Interviewer: The target is a Streptomyces protein containing a resolvase/invertase-type recombinase catalytic domain, and the binder is a nanobody.

Target sequence: MTNQELPLIYGYMRVPRSHTDEELLALERGLQRFAASEGYQYATTFQEFVPGCTGAFGALVAELTRVGGRHVVVPTIDHLALHPLLQVHMLAKLELDAGAEVFEVVES

Starting nanobody: EVQLVESGGGLVKPGGSLRLSCAASGFTFEILVMAWFRQAPGKEREFVSAIVNKRLPIYADSVKGRFTISRDNAKNSLYLQMNSLRAEDTAVYYCAAVIRRGPNSLKFYWGQGTLVTVSS

Predicted structure:
């Protein structure tokens, strides 16, 4: 086994209907740039298309559990949920089920 | 490393009271959320109460009016005053926190839990 393989990181983002293809691509590229700059191998992006749904989040948790993945990146924490308590529940789910940490791409 | 250490669990009769404590240590960046969850045997871990960014406390419906959460920022400690305890409150109670590990990261931490048993 190689000790130099970079740890995997998975992207998660919500896709509002109002976003153009260019805006969506820019968000995903931001996730990929974050991964590269922080020393992660970017695996794939899970995208949530339906407001209020968490189907893609569920698939993300399942994939992390399957591979033993421990890292998620989002554009901002609001992509998990807008309400702070829901953010807490989703962070709790990631930790409890997968031991996963969440990173935000911070634009200054 | 970050540690959350609960204390104050025990055996109490229905209608009684108990106060749980949680001490947080080993963090470098700010604590954004402190919370209590609980897990009864054979059930999933469920939310009890939280303080988010020092805003007004949030409670699960099942504990409103009976439980009071509070936080001592100087001691980095979280408390749960539990009154009018019922048999269905029997569970392992977990302290939890959302803490930044670095400028971009958010990580959820669990304590080891403290057992509360409400029985005659």
């Amino acid at each position: 086994m190689t000790n130099q393989e970079l740890p995997l990181i998975y992207g998660y983002m919500r896709v509002p209907r109002s976003h153009t293809d260019e805006e969506l691509l820019a968000l995903e590229r931001g996730l990929q740039r974050f991964a590269a700059s922080e020393g992660y191998q970017y695996a794939t992006t899970f995208q949530e298309f339906v407001p209020g749904c968490t189907g893609a989040f569920g698939a993300l948790v399942a994939e992390l559990t399957r591979v033993g993945g421990r890292h998620v990146v989002v554009p901002t924490i609001d992509h998990l949920a807008l309400h702070p308590l829901l953010q807490v529940h989703m962070l709790a789910k990631l930790e409890l089920d997968a031991g996963a940490e969440v990173f935000e791409v911070v634009e200054s | 490393e970050v540690q959350l250490v609960e204390s104050g669990g025990g055996l109490v009769k229905p209608g009684g009271s108990l106060r749980l404590s949680c001490a947080a240590s080993g963090f470098t960046f700010e604590i954004l959320v402190m919370a209590w969850f609980r897990q009864a045997p054979g059930k999933e871990r469920e939310f009890v109460s939280a303080i988010v960014n020092k805003r007004l406390p949030i409670y699960a419906d099942s504990v409103k009016g009976r439980f009071t959460i509070s936080r001592d920022n100087a001691k980095n400690s979280l408390y749960l005053q539990m009154n009018s305890l019922r048999a269905e409150d029997t569970a392992v109670y977990y302290c939890a926190a959302v803490i930044r590990r670095g400028p971009n990261s958010l990580k959820f931490y669990w304590g080891q839990g403290t057992l509360v048993t409400v029985s005659s």

Where is the site?

Designer: It spans a largely hydrophobic helix, around target Pro84 to Leu96, and a strand, target Glu101 to Glu104. The nanobody's CDR3 loop pairs with the strand and also meets the helix, alongside CDR1, CDR2 and framework residues. Numbering is sequential along each chain, with no antibody scheme. All structures and binding effects here are computed, not measured. Each variant is compared with the parent sequence, the best design so far.

Interviewer: Binder Ser105 hydrogen-bonds to target Glu101 and touches Phe103, while binder Phe108 rests on target Leu91, Ala92 and Glu95. What's the verdict on Ser105 to Gly with Phe108 to Leu?

Designer: Unfavorable: predicted binding is much weaker, and no reliable pose emerges. A looser loop and a smaller hydrophobic side chain could both contribute.

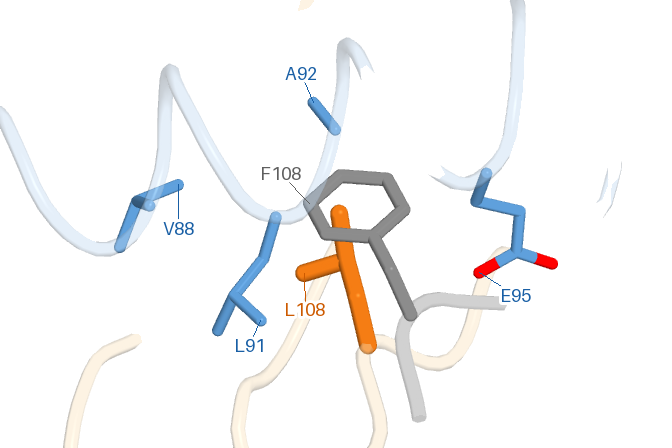
Phe108 to Leu by target Leu91, Ala92 and Glu95, with the old side chain gray, the new orange and the target blue. Each close-up shows one of several predicted models, with close polar atoms joined by dashes; only those that persist from model to model count as bonds in the text.

Interviewer: Binder Asn104 touches target Phe34 and hydrogen-bonds to the Glu104 backbone. Binder Lys107 forms a salt bridge with target Glu95, touches Glu101 and lies near Arg70. Would Asn104 to Met with Lys107 to Ser be preferred?

Designer: No, the parent sequence is predicted to bind far better. The variant cannot be placed with confidence, perhaps because it gives up both a side-chain hydrogen bond and a salt bridge.

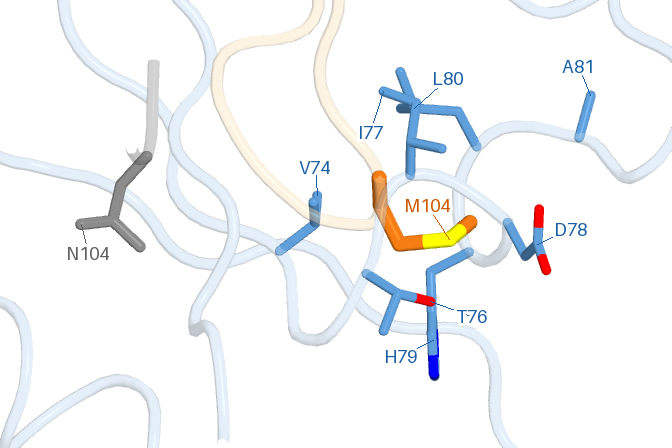
Asn104 to Met, laid onto the earlier pose, near target Thr76, Ile77 and Asp78.

Interviewer: Binder Phe108 to Tyr adds a hydroxyl to the ring lying on target Leu91, Ala92 and Glu95. Is that a better binder?

Designer: No, it is modelled as a poorer one. The pose differs, with the tyrosine against target Leu85 and His89. The original spot probably accommodates a hydroxyl badly.

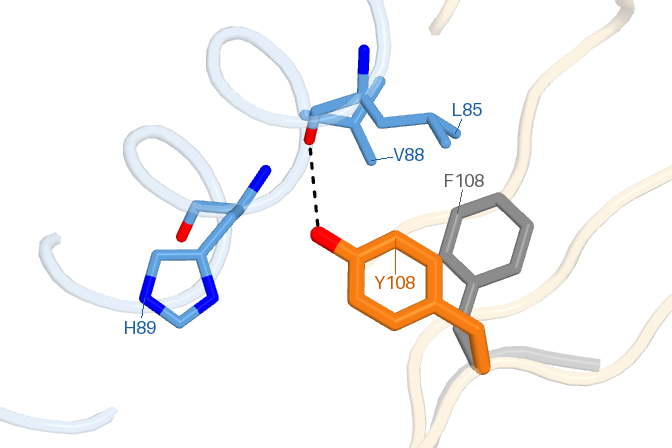
Phe108 to Tyr, with the old binder laid onto the new pose, by target Leu85, Val88 and His89.

Interviewer: Take binder Asn104 to Gly, at the contact with target Phe34 and Glu104, plus Lys107 to Arg, at the bridge to target Glu95. Stronger or weaker?

Designer: Much weaker in the prediction, with no dependable pose. Arginine keeps the charge, so losing the asparagine side chain is a plausible cause, but this pair cannot separate the two.

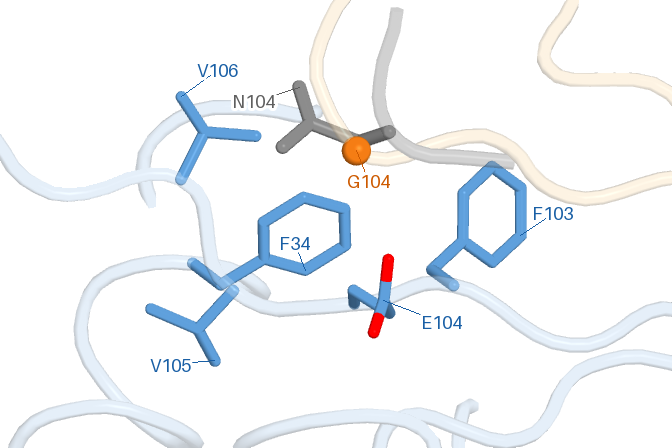
Asn104 to Gly near target Phe34, Phe103 and Glu104.

Interviewer: Binder Arg101 forms a salt bridge with target Glu101, and binder Phe108 covers the helix around target Leu91. Will Arg101 to Tyr with Phe108 to His engage the target more strongly?

Designer: No, far less strongly, the prediction says. The placement is uncertain. A lost charge pair and a more polar ring on the helix may both hurt.

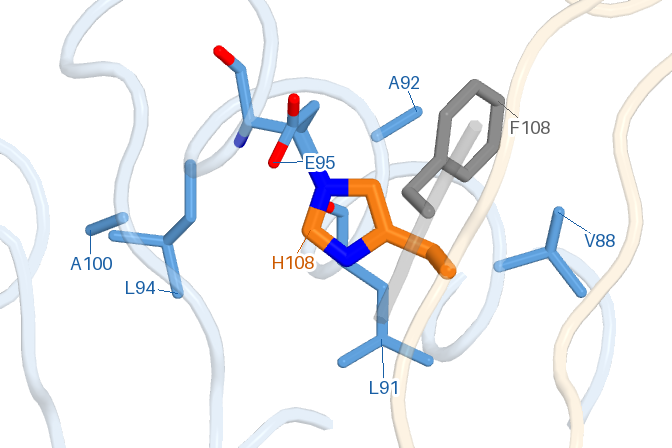
Phe108 to His by target Val88, Leu91, Ala92 and Glu95.

Interviewer: Binder Asn104 and Ser105 hydrogen-bond to target Glu104 and Glu101, respectively. Is changing both to Gly good or bad news?

Designer: Bad news: computed binding suffers greatly, and no clear pose appears. Two glycines remove side-chain hydrogen bonds and probably make the strand-pairing segment too flexible.

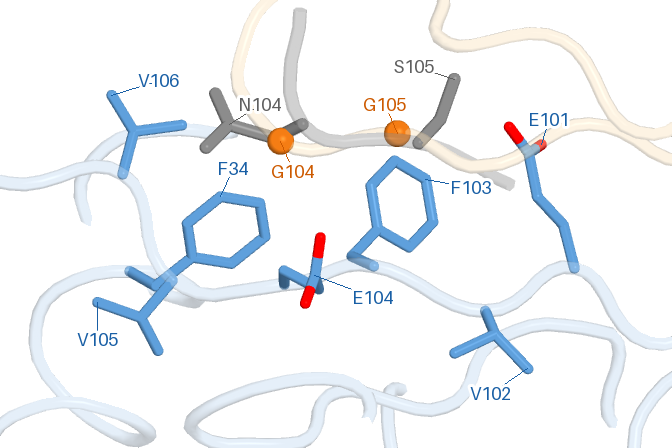
Asn104 to Gly and Ser105 to Gly near target Phe34 and Glu101 through Val106.

Interviewer: Binder Arg100 makes a salt bridge with target Glu104. What's the verdict on Arg100 to Leu?

Designer: Unfavorable, with much weaker binding expected and no trustworthy pose. Leucine cannot pair with a carboxylate, and since this substitution stands alone, it suggests that the bridge matters.

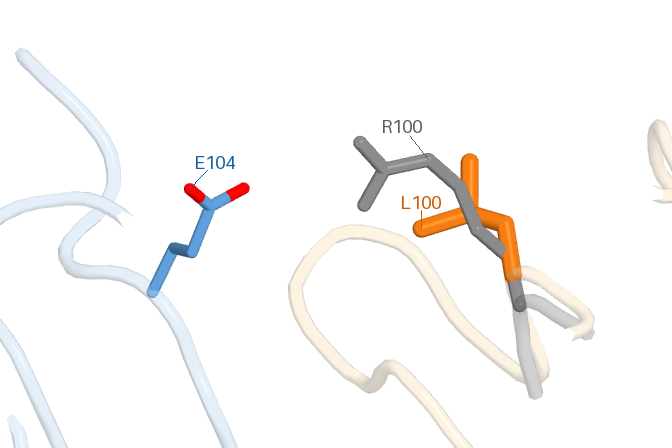
Arg100 to Leu beside target Glu104.

Interviewer: Binder Leu106 sits against target Ile77, and its backbone hydrogen-bonds to that of target Val102. Would Leu106 to Tyr be preferred over the parent sequence?

Designer: No, the parent sequence is predicted to bind better. The new contacts are unresolved, but a bulky ring may fit poorly there and disturb the backbone pairing.

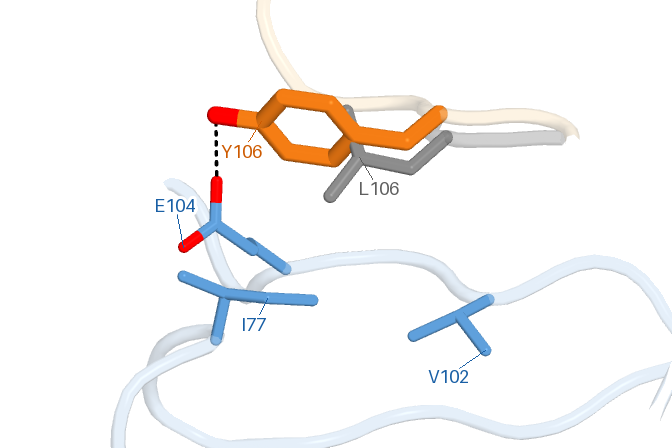
Leu106 to Tyr near target Ile77, Val102 and Glu104.

Interviewer: Consider binder Arg101 to Leu, at the bridge to target Glu101, with Leu106 to Met, beside target Ile77 and Val102. Is this version the better binder?

Designer: No, it is predicted to be poorer. The pose shifts: binder Met106 meets target His89, Ala92, Lys93 and Leu96, while binder Leu101 has no lasting partner. Binder Ile58 also leaves target Leu85, and binder Arg100 loses target Glu104. The pair seems to dislodge CDR3 from the strand.

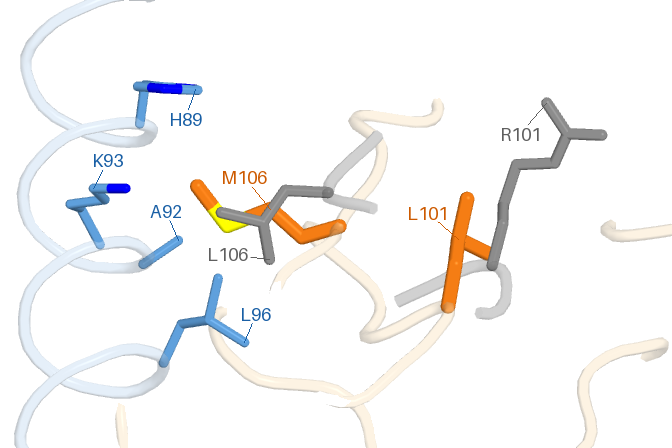
Arg101 to Leu and Leu106 to Met, with the old binder laid onto the new pose, by target His89, Ala92, Lys93 and Leu96.

Interviewer: Binder Arg100 pairs with target Glu104, and binder Phe108 lies on the helix. With Arg100 to Pro and Phe108 to Leu, is binding stronger or weaker?

Designer: Far weaker, as computed, without a convincing pose. Proline removes the charge and restricts the backbone, while leucine offers less surface. Either could be responsible.

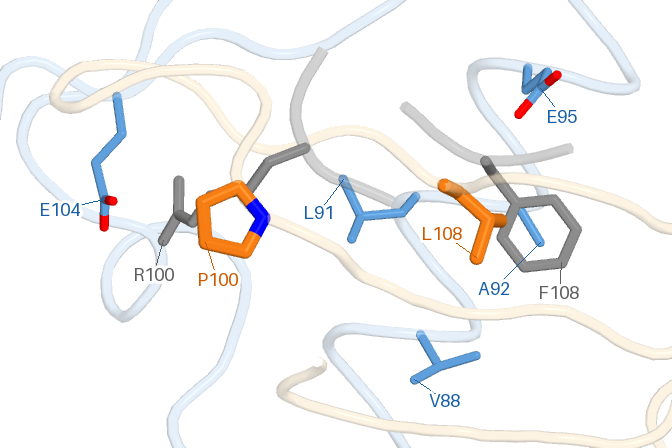
Arg100 to Pro and Phe108 to Leu with target Leu91, Ala92, Glu95 and Glu104.

Interviewer: Binder Ser105 contacts target Glu101 and Phe103. Will Ser105 to Tyr let the nanobody engage more strongly?

Designer: No, it is expected to engage much less strongly, and its position is unclear. Tyrosine keeps a hydroxyl, but probably holds it too far out to replace serine's hydrogen bond.

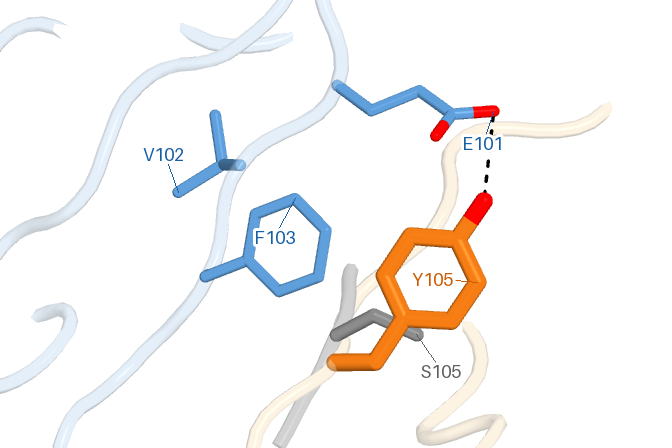
Ser105 to Tyr by target Glu101, Val102 and Phe103.

Interviewer: Binder Pro103, in CDR3, has no consistent contact with the target. Is Pro103 to Met good or bad news?

Designer: Bad news: predicted binding falls sharply, with no reliable pose. Contacts don't explain this, though proline may hold the loop in shape.

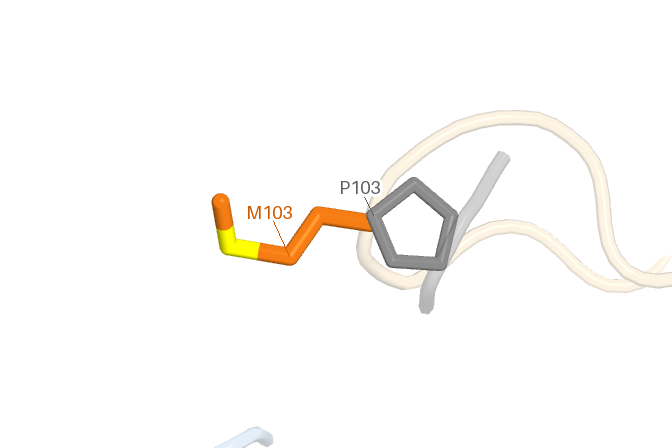
Pro103 to Met, with no target residue close enough to draw.

Interviewer: Binder Arg100 and Arg101 bridge to target Glu104 and Glu101. What's the verdict on Arg100 to His with Arg101 to Lys?

Designer: Unfavorable: modelled binding is much weaker and the pose uncertain. Histidine is mostly neutral, and lysine has less reach than arginine, so either bridge might suffer.

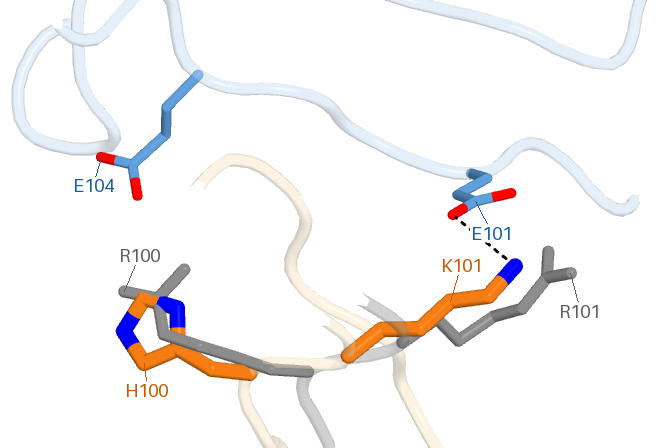
Arg100 to His and Arg101 to Lys beside target Glu101 and Glu104.

Interviewer: Binder Lys107 pairs with target Glu95 and touches Glu101, but sits near the target's positive Arg70. Would Lys107 to Tyr be preferred?

Designer: No, the predictions strongly favor the parent sequence, and the variant has no well-defined placement. Losing the salt bridge probably outweighs any relief from repulsion.

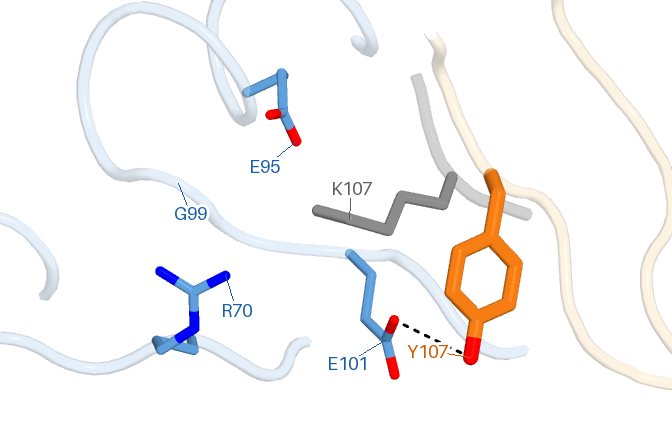
Lys107 to Tyr among target Arg70, Glu95 and Glu101.

Interviewer: Binder Val52, in CDR2, touches target Pro84. Does Val52 to Ile make a better binder?

Designer: Yes, it is predicted to be the better binder. Isoleucine keeps target Pro84 and also reaches Leu85 and Val88, so its extra carbon probably fills space against the hydrophobic helix. Ile52 joins the parent sequence, unchanged until now.

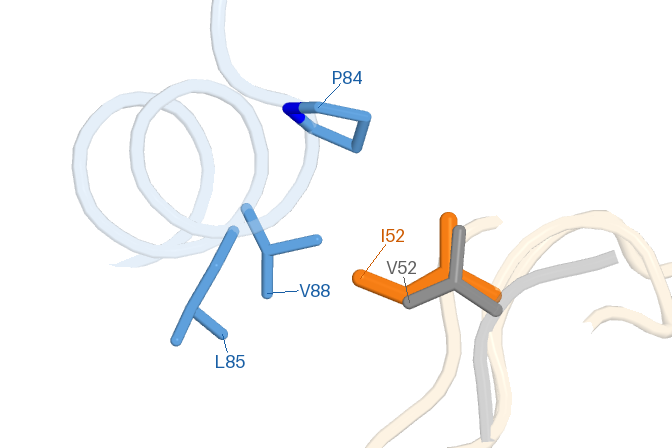
Val52 to Ile by target Pro84, Leu85 and Val88.

Interviewer: In that parent sequence, binder Phe108 still covers target Leu91, Ala92 and Glu95. With Phe108 to Arg, stronger or weaker?

Designer: Much weaker by prediction, with no secure pose. Although target Glu95 offers a negative charge, this spot seems to need a nonpolar ring.

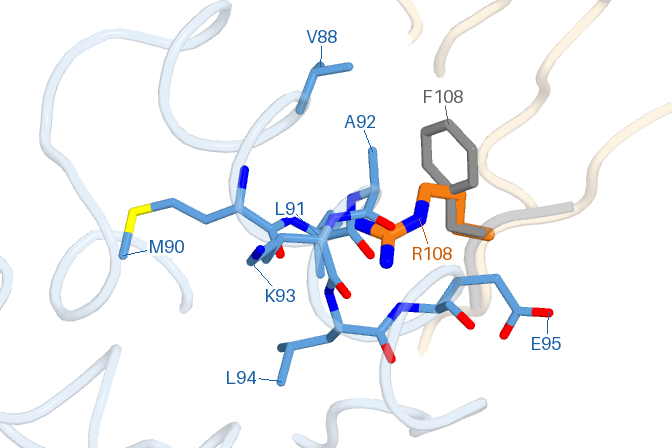
Phe108 to Arg, laid onto the earlier pose, near target Leu91, Ala92 and Glu95.

Interviewer: Binder Val98, early in CDR3, touches target Leu91. Will Val98 to Leu engage the target more strongly?

Designer: No, far less strongly in the model. Leucine still touches target Leu91, while target Val88 gains contact with binder Phe108 and loses it with binder Ile52. Crowding is possible, but these small changes hardly explain so large a drop.

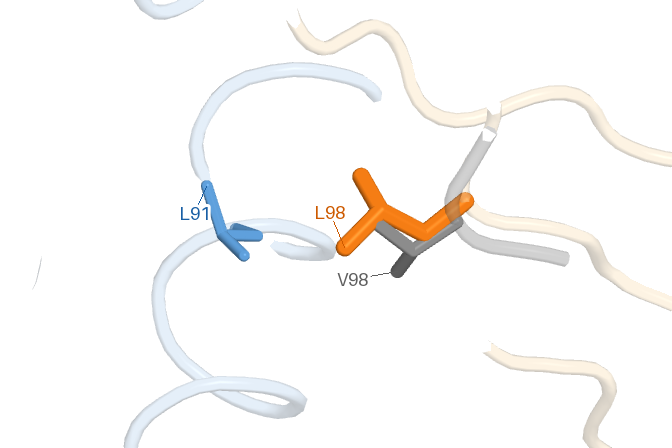
Val98 to Leu beside target Leu91.

Interviewer: Binder Lys54, in CDR2, has no stable target contact, while binder Lys107 bridges to target Glu95 and touches Glu101. Is Lys54 to Asp with Lys107 to Arg good or bad news?

Designer: Good news: predicted binding rises, and both substitutions are kept. Binder Arg107 retains both contacts and lies near target Arg70, while binder Asp54 finds no steady partner. The contacts don't explain the gain, and neither substitution can take the credit alone. Arginine is evidently tolerated in this setting, which points toward Asn104 to Gly as the problem in the earlier pairing.

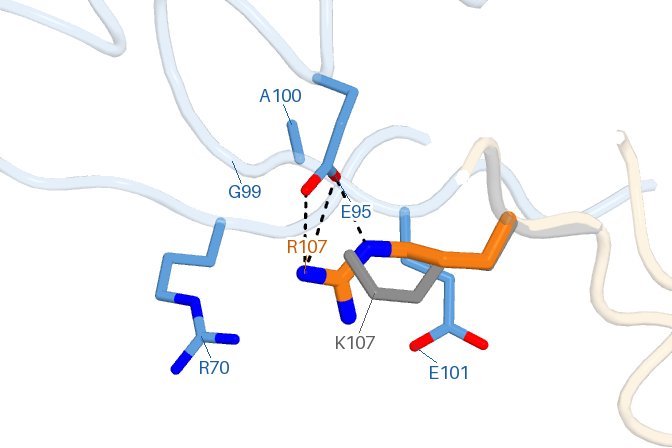
Lys107 to Arg among target Arg70, Glu95 and Glu101.

Interviewer: Which design is best overall?

Designer: The one carrying Val52 to Ile, Lys54 to Asp and Lys107 to Arg. It is predicted to bind far better than the start, with a confidently modelled interface in which binder Ile52 touches target Pro84 and Leu85.

Final sequence: EVQLVESGGGLVKPGGSLRLSCAASGFTFEILVMAWFRQAPGKEREFVSAIINDRLPIYADSVKGRFTISRDNAKNSLYLQMNSLRAEDTAVYYCAAVIRRGPNSLRFYWGQGTLVTVSS

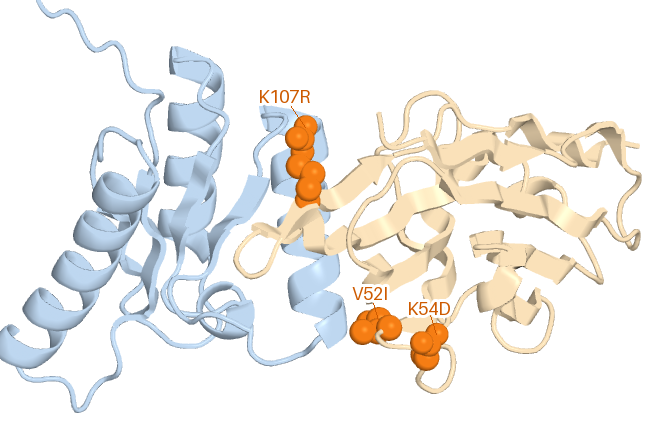
The whole final complex, with the target pale blue, the binder pale orange and the side chains that differ from the start as orange spheres.

Interviewer: So what does this target want from a binder?

Designer: Along the strand, the predictions favor a CDR3 that pairs backbone to backbone through binder Asn104 and Leu106, with a small hydrogen-bonding Ser105 between them and Pro103 just before. They also favor positive side chains facing the target's glutamates: binder Arg100 for Glu104, Arg101 for Glu101, and Arg or Lys at 107 for Glu95.

On the helix, they favor closely fitted hydrophobic groups: binder Phe108 over target Leu91 and Ala92, a compact valine at binder 98, and isoleucine at binder 52. Binder Val33, Phe47 and Trp110 also touch this helix, though no variant tests them.

They disfavor removing those positive charges, putting polar or charged groups at binder 108, fitting tyrosine at 105 or 106, enlarging Val98 to Leu, and loosening the loop with glycines or by replacing its proline. The favored design keeps the chemistry of CDR3 nearly intact and adds a little hydrophobic contact from CDR2.